A lone tyrosine was the only aromatic residue in a helical stretch of the flagellar protein FlgN from Microbacteriaceae, the target of this design. Beyond it lay several arginines among acidic and polar side chains, and then a patch of methionine, valine, isoleucine and alanine. Every structure and outcome described here was predicted by computation rather than measured.

The target sequence was: MPETTTTEPTTQAEWELLTKRAEAVVEQEAGDPGMFQPLMHECHVLLLDIGLLLARLNDERYAAEREWTRVRNVTMVRYIEHGATFARAQGDVAALDERKKADDLKVIFHHAEDTQKALQAKHYSLMNVNRGLQSAMYEGGRRNA

The starting design, a minibinder of 63 residues, was: NRKKREAIELLEEMLDQLEDMLDDYRDNGQFAQAEDVEEQMEEIRRVLDAVKADLDAEEDDDR

The predicted pose of the binder on its target:
């Protein structure tokens, strides 16, 4: 196929950019109450973006598994008269590239899940610190007006 | 014939896998993809029927 419509790396490229954004958020510290809301908002935005990415990765993973199954089955049917063991071996060899693609997407999907968990933990940590700061300001005196 | 029985088992295994995929596609509303799977299943069934017919003819000699 000489067309390029299926070769654009949109999901993996988006994953790489999202990972860089997530690392930036994890490294950023909020040292006072005024810094917490922007950082918590950024975590929320990233969590939404990763959620959408996970849905697309899951769709692409299923599509890759379908293509793997199709290539394997077409090849096995072609060679079935040579015996089931031979046909199965031929199908597995013919579909190696498709299997690798499906496996690669599975790895990326799990990495995206791990990143989502890290951002959720960061968001939870920010909420706990913010709650503690609000409590300390309340107990330590009046809020400035 | 042993090889033909083994081929039948493989073809039936392939149909079972495709039926699971078909159910998943229909459950998710992916009807175009389900139709592609149905077409592949029909091709496999034609081959399966041919192998079964050949096996039945050979086993009549053993009765």
């Amino acid at each position: 196929m000489p067309e390029t419509t299926t070769t654009e790396p949109t999901t993996q490229a988006e994953w790489e950019l999202l990972t860089k954004r997530a690392e930036a958020v994890v490294e950023q510290e909020a040292g006072d109450p005024g810094m917490f809301q922007p950082l918590m908002h950024e975590c929320h935005v990233l969590l939404l973006d990763i959620g959408l990415l996970l849905a697309r990765l899951n769709d692409e993973r299923y599509a890759a598994e379908r293509e793997w199954t199709r290539v394997r089955n077409v090849t096995m049917v072609r060679y079935i008269e040579h015996g089931a063991t031979f046909a199965r071996a031929q199908g597995d060899v013919a579909a190696l590239d498709e299997r690798k693609k499906a496996d690669d997407l599975k790895v990326i999907f799990h990495h995206a899940e791990d990143t989502q968990k890290a951002l959720q933990a960061k968001h939870y940590s920010l909420m706990n610190v913010n709650r503690g700061l609000q409590s300390a300001m309340y107990e330590g005196g009046r809020r400035n007006a | 014939n042993r090889k033909k029985r083994e081929a039948i088992e493989l073809l039936e295994e392939m149909l079972d896998q495709l039926e699971d995929m078909l159910d998943d596609y229909r459950d998710n509303g992916q009807f175009a993809q389900a139709e592609d799977v149905e077409e592949q299943m029909e091709e496999i069934r034609r081959v399966l029927d041919a192998v079964k017919a050949d096996l039945d003819a050979e086993e009549d000699d053993d009765r």

The binder had two helices joined by a short loop, and at the outset it could not be placed on the target with confidence. Each trial changed the running best, at first the starting design, and was compared with it.

Trial 1 made E13D+M14H in the binder's first helix, shortening an acid and replacing a flexible, greasy side chain with a polar ring. Neither original residue had a partner that could be assigned. The modelled interaction got weaker. The variant had no reliable placement either, so contacts could not explain the loss, and the pair was dropped.

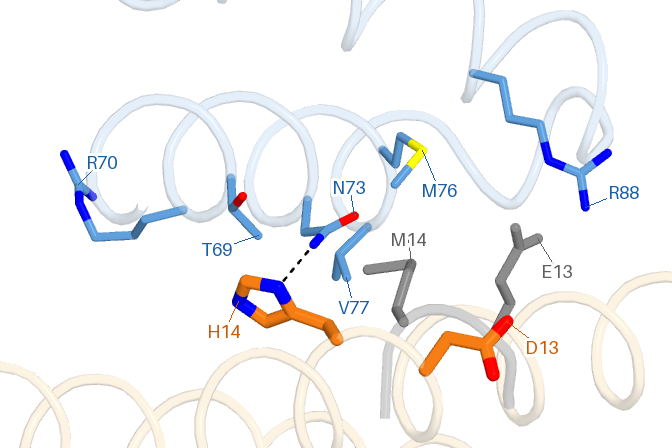
The binder mutations E13D+M14H are shown with target residues including N73, M76 and R88, with old side chains in gray, new ones in orange and the target's residues in blue. Each close-up shows one of several predicted models, with close polar atoms joined by dashes; some don't hold up in repeat predictions, and the text doesn't count them.

In trial 2, L11A+V37S trimmed a hydrophobic residue in each binder helix, again at positions with no established contacts. The result was a weaker modelled interaction, and the starting design stayed. The binding geometry remained uncertain. Removing nonpolar bulk may have cost packing within the binder or against the target, but the two mutations could not be judged separately.

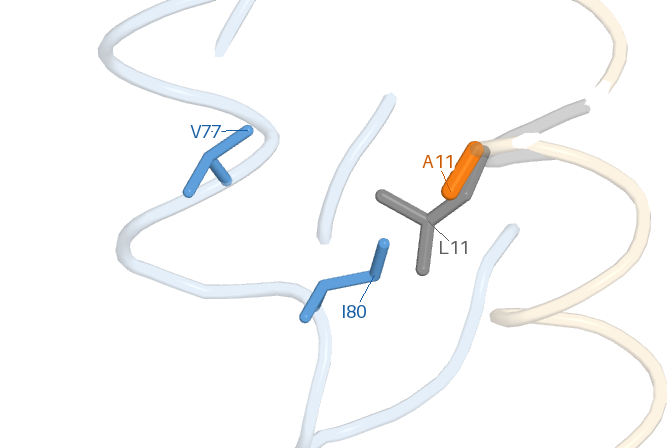
The binder mutation L11A is shown with target residues V77 and I80.

Trial 3, A7Q+V47M, put a longer side chain into each helix, polar in the first and nonpolar in the second. What A7 and V47 touched was unknown at this stage. The modelled interaction was about the same, and the mutations were not kept. With the binder still unsettled on the target, there were no contacts to interpret.

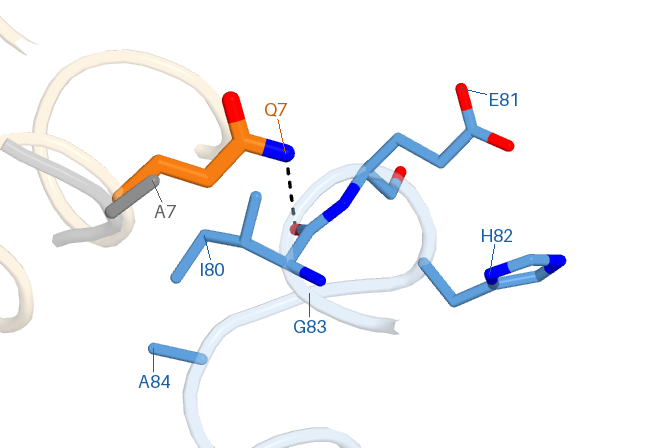
The binder mutation A7Q appears with target residues including I80, E81 and A84.

Trial 4 returned to binder M14, still without known partners, and made M14Y alone. This weakened the modelled interaction and was discarded. No dependable arrangement emerged. Both rings tried here had appeared in poorer designs, which suggested that a flexible chain suited the position, although histidine had not been tested by itself.

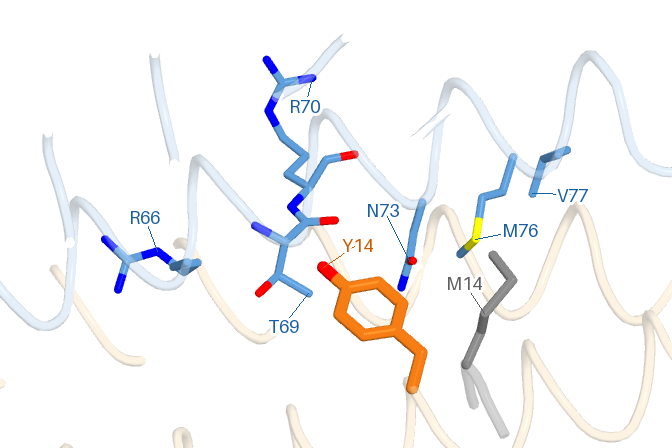
The binder mutation M14Y is drawn with target residues including N73, M76 and V77.

Trial 5 introduced a positive charge into the first helix with Q17R, replacing a glutamine whose contacts were undefined. The modelled interaction got stronger, and the variant became the running best. The binder now had a definite placement, with its R17 close to target R72. Like charges normally repel, so this contact did not explain the gain, but it did show what position 17 faced.

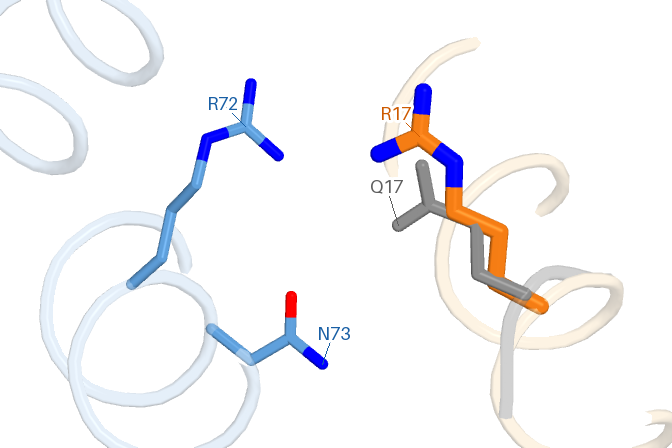
The binder mutation Q17R is shown with target residues R72 and N73.

Trial 6, Y25F, removed the hydroxyl from a first-helix tyrosine that lay against target R66 and formed a hydrogen bond with it. A weaker modelled interaction followed, and Y25 was retained. The variant could no longer be positioned reliably. Because phenylalanine preserves the ring, the likely loss was the hydroxyl's ability to bond with this polar part of the target.

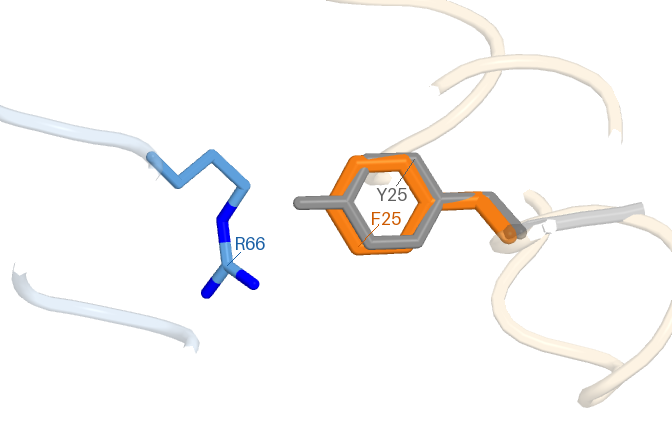
The binder mutation Y25F, overlaid on the earlier design's pose, is shown with target R66.

Trial 7 placed an acid in each helix with R17E+Q40E. Binder R17 had been near target R72, while binder Q40 had only grazed target R70 and N73. The modelled interaction became much stronger, and both mutations were carried forward. E17 formed a salt bridge with R72, and E40 formed one with target R66 along with a hydrogen bond to N73. Elsewhere, binder Y25 lost its hydrogen bond to R66 but settled against the target's tyrosine, Y62, which also gained packing and a hydrogen bond from binder N28.

Charge complementarity was the probable cause, since a repulsion had become an attraction and a marginal amide had become a partner for arginine. The mutations arrived together, however, so their shares of the gain were unknown.

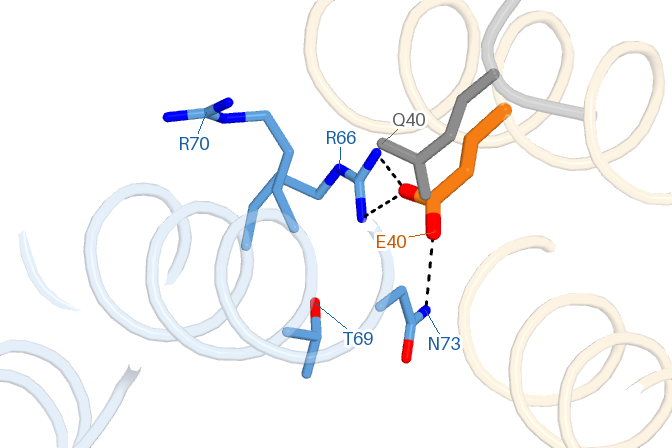
The binder mutation Q40E is shown with target residues R66, T69, R70 and N73.

Trial 8 made Q30A in the binder's loop, where the glutamine hydrogen-bonded to target D59 and rested on Y62. The modelled interaction hardly changed, and the running best kept Q30. Alanine gave up the bond to D59 but still touched Y62. That bond probably added little, as is common when water can satisfy the same polar groups.

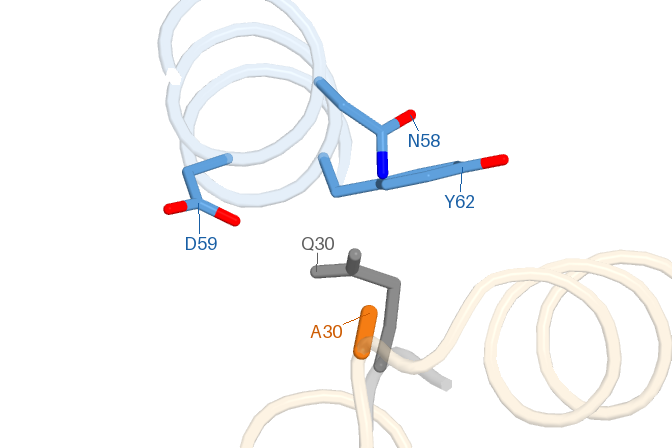
The binder mutation Q30A appears with target residues N58, D59 and Y62.

In trial 9, L10S substituted a small polar residue for a first-helix leucine that nestled against target M76, I80 and A84. The modelled interaction got much weaker, and the mutation was rejected. The binder no longer had a well-defined position. Serine could not cover those nonpolar side chains as leucine had, and it is also less favorable in a helix, so lost hydrophobic contact and a less stable helix may both have contributed.

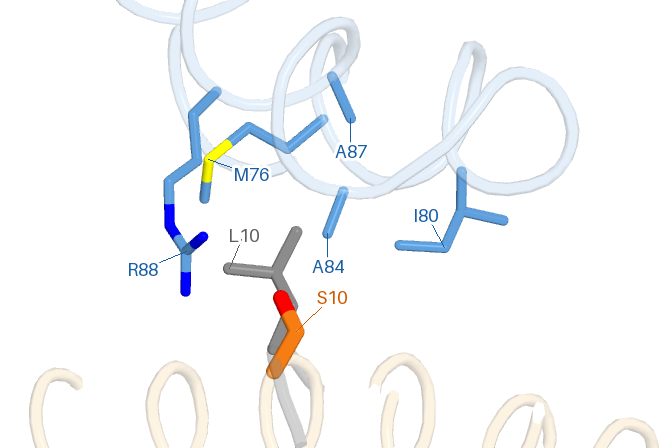
The binder mutation L10S, superimposed on the earlier design's pose, is shown with target residues including M76, I80 and A84.

Trial 10 combined E17A+E40F. Binder E17 had been paired with target R72, and binder E40 with target R66 and N73. The modelled interaction weakened sharply, so both glutamates stayed. No trustworthy placement remained. Removing the acids presumably deprived the arginines of favorable partners, though a poor fit of the bulky phenylalanine could also have mattered.

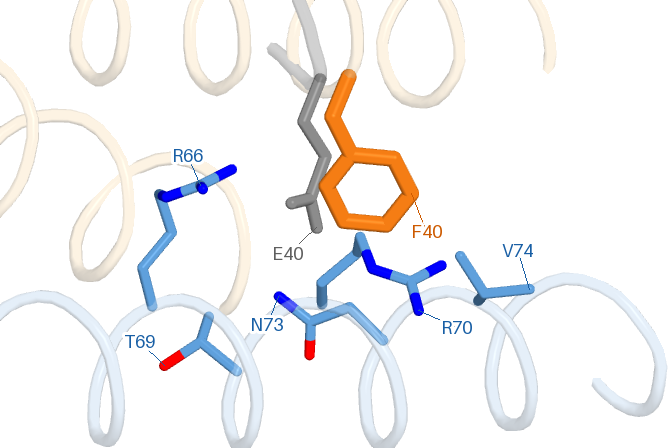
The binder mutation E40F is drawn with target residues including R66, R70 and N73.

Trial 11 made M21Q+V51W. In the first helix M21 had leaned on target T69, while V51 in the second had no consistent contact with the target. The modelled interaction grew stronger, making this the new running best. Q21 kept the packing on T69 and added a hydrogen bond to it, and W51 reached target I80 and E81. An amide plausibly suited the threonine's hydroxyl, and the large indole could span a gap that valine could not. Either mutation, or both, might have produced the gain.

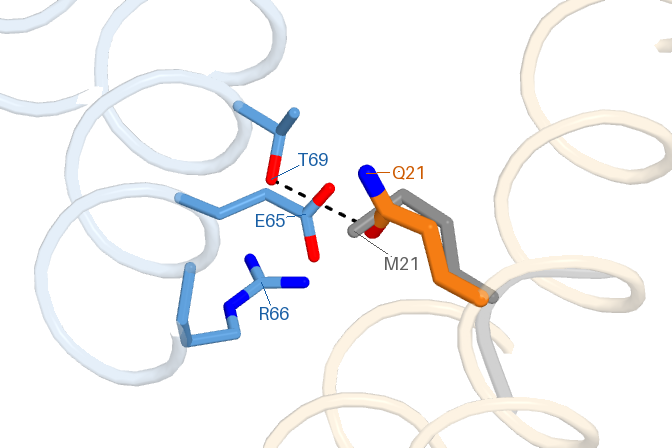
The binder mutation M21Q is shown with target residues E65, R66 and T69.

Trial 12, D36E, lengthened a second-helix acid that formed a salt bridge with target R66. The modelled interaction held about level, and D36 was kept. The glutamate only brushed R66, but hydrogen bonds appeared from binder Q21 to R66, from binder D24 to target Y62, and from binder Y25 to the backbone of Y62. These may have offset the lost bridge, or the bridge may have mattered little while binder E40 still engaged the same arginine.

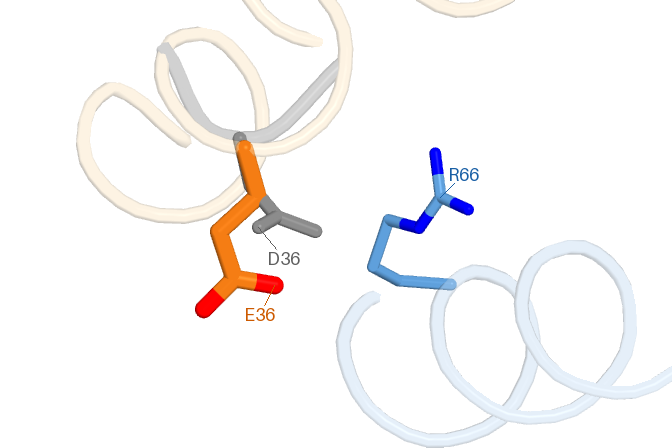
The binder mutation D36E is shown with target R66.

Trial 13 made D36E+V37A, altering both the aspartate that paired with target R66 and the neighboring valine that packed against it. There was no appreciable change in the modelled interaction, and neither mutation was adopted. Both new side chains made only glancing contact with R66, while binder D24 gained a hydrogen bond to target Y62. The contacts of positions 36 and 37 thus seemed secondary in this design.

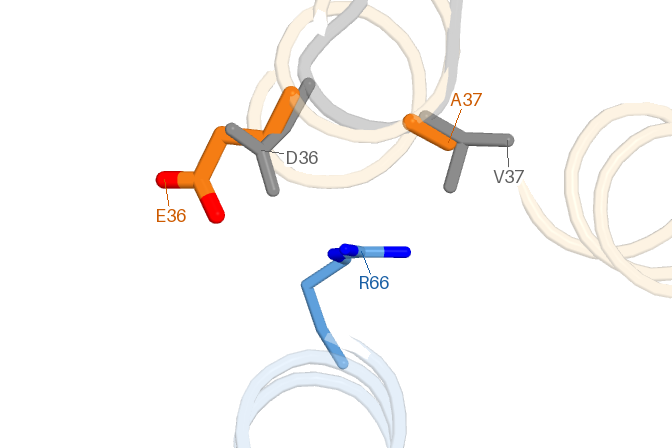
The binder mutations D36E+V37A are drawn with target R66.

In trial 14, D54A removed a charge far along the second helix, at a residue with no lasting target contact. The modelled interaction was essentially unchanged, and the running best stood. Alanine found no regular partner either, consistent with a position outside the interface.

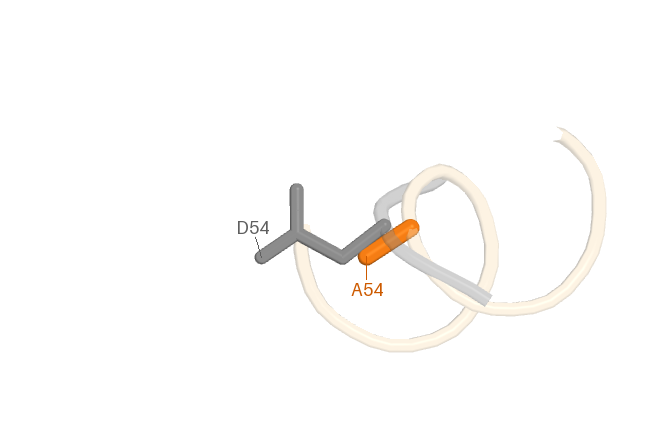
The binder mutation D54A is shown with no target residue near enough to be drawn.

Trial 15 repeated Q30A, now in the design carrying Q21 and W51. As before, the loop glutamine had bonded to target D59 and lain against Y62. The modelled interaction stayed much as it was, and the mutation was left out. A30 kept only the packing on Y62. Binder Q33 also came to rest on Y62, and binder Y25 shifted its packing from target R66 to E65. The bond to D59 therefore looked dispensable in both backgrounds.

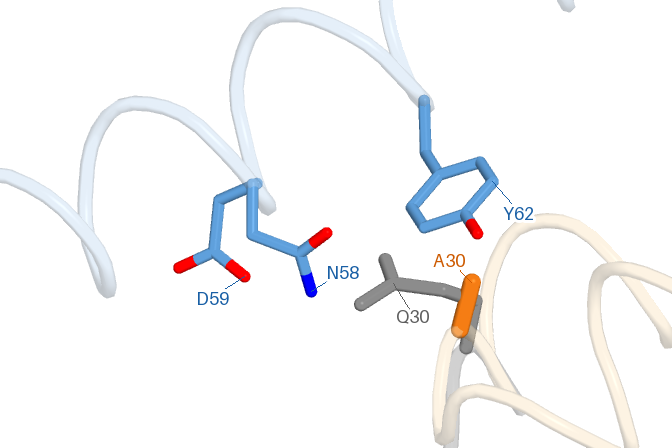
The binder mutation Q30A is drawn with target residues N58, D59 and Y62.

Trial 16 made E40V, replacing the glutamate that had a salt bridge to target R66 and a hydrogen bond to N73. The modelled interaction became far weaker, and E40 was retained. The binder lost its defined placement even though E17 and D36 were still present. This single mutation showed the importance of position 40 in a way the paired changes could not. Valine probably failed because it lacked both the reach and the polar groups to meet R66 and N73, which also fitted the earlier results with glutamine and phenylalanine.

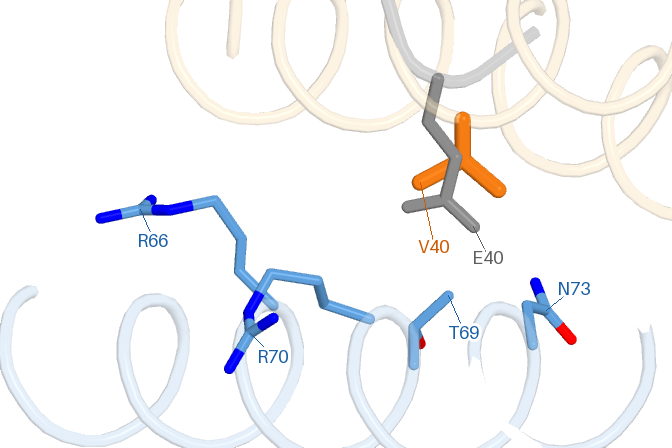
The binder mutation E40V is shown with target residues R66, T69, R70 and N73.

The best design overall came from trial 11 and differed from the start by Q17E+M21Q+Q40E+V51W. Its modelled interaction was much stronger than that of the starting design, and its interface was predicted with confidence.

Its sequence was: NRKKREAIELLEEMLDELEDQLDDYRDNGQFAQAEDVEEEMEEIRRVLDAWKADLDAEEDDDR

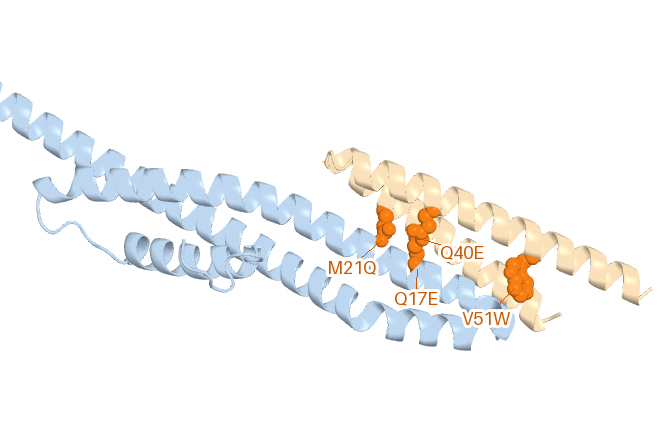
The whole final complex is shown with the target in pale blue, the binder in pale orange and the side chains that differ from the start as orange spheres.

The predictions favored a binder that met the target's central arginines with acids. Glutamate at binder position 40, reaching target R66 and N73, had the clearest support. Glutamate at 17 complemented target R72, although its effect was never isolated. Binder E13 also formed a salt bridge with target R88 in the final model, but had been changed only as part of a pair.

On one side of the central arginines, the predictions favored nonpolar cover for target M76, V77, I80 and A84. Leucine at binder position 10 was the best-supported part of it, and methionine was preferred to tyrosine at 14. Binder A7, V47 and W51 extended the cover, with W51 supported only jointly with Q21, the partner of target T69. On the other side, the predictions favored tyrosine at binder position 25, which in the final model packed against target Y62 and R66 and hydrogen-bonded to E65 and the backbone of R66.

Binder positions 30, 36, 37 and 54 tolerated the mutations tried in the best design without improving it. The changes to avoid, according to the predictions, were a small polar residue at 10, loss of the hydroxyl at 25, and a hydrophobic side chain in place of the acid at 40.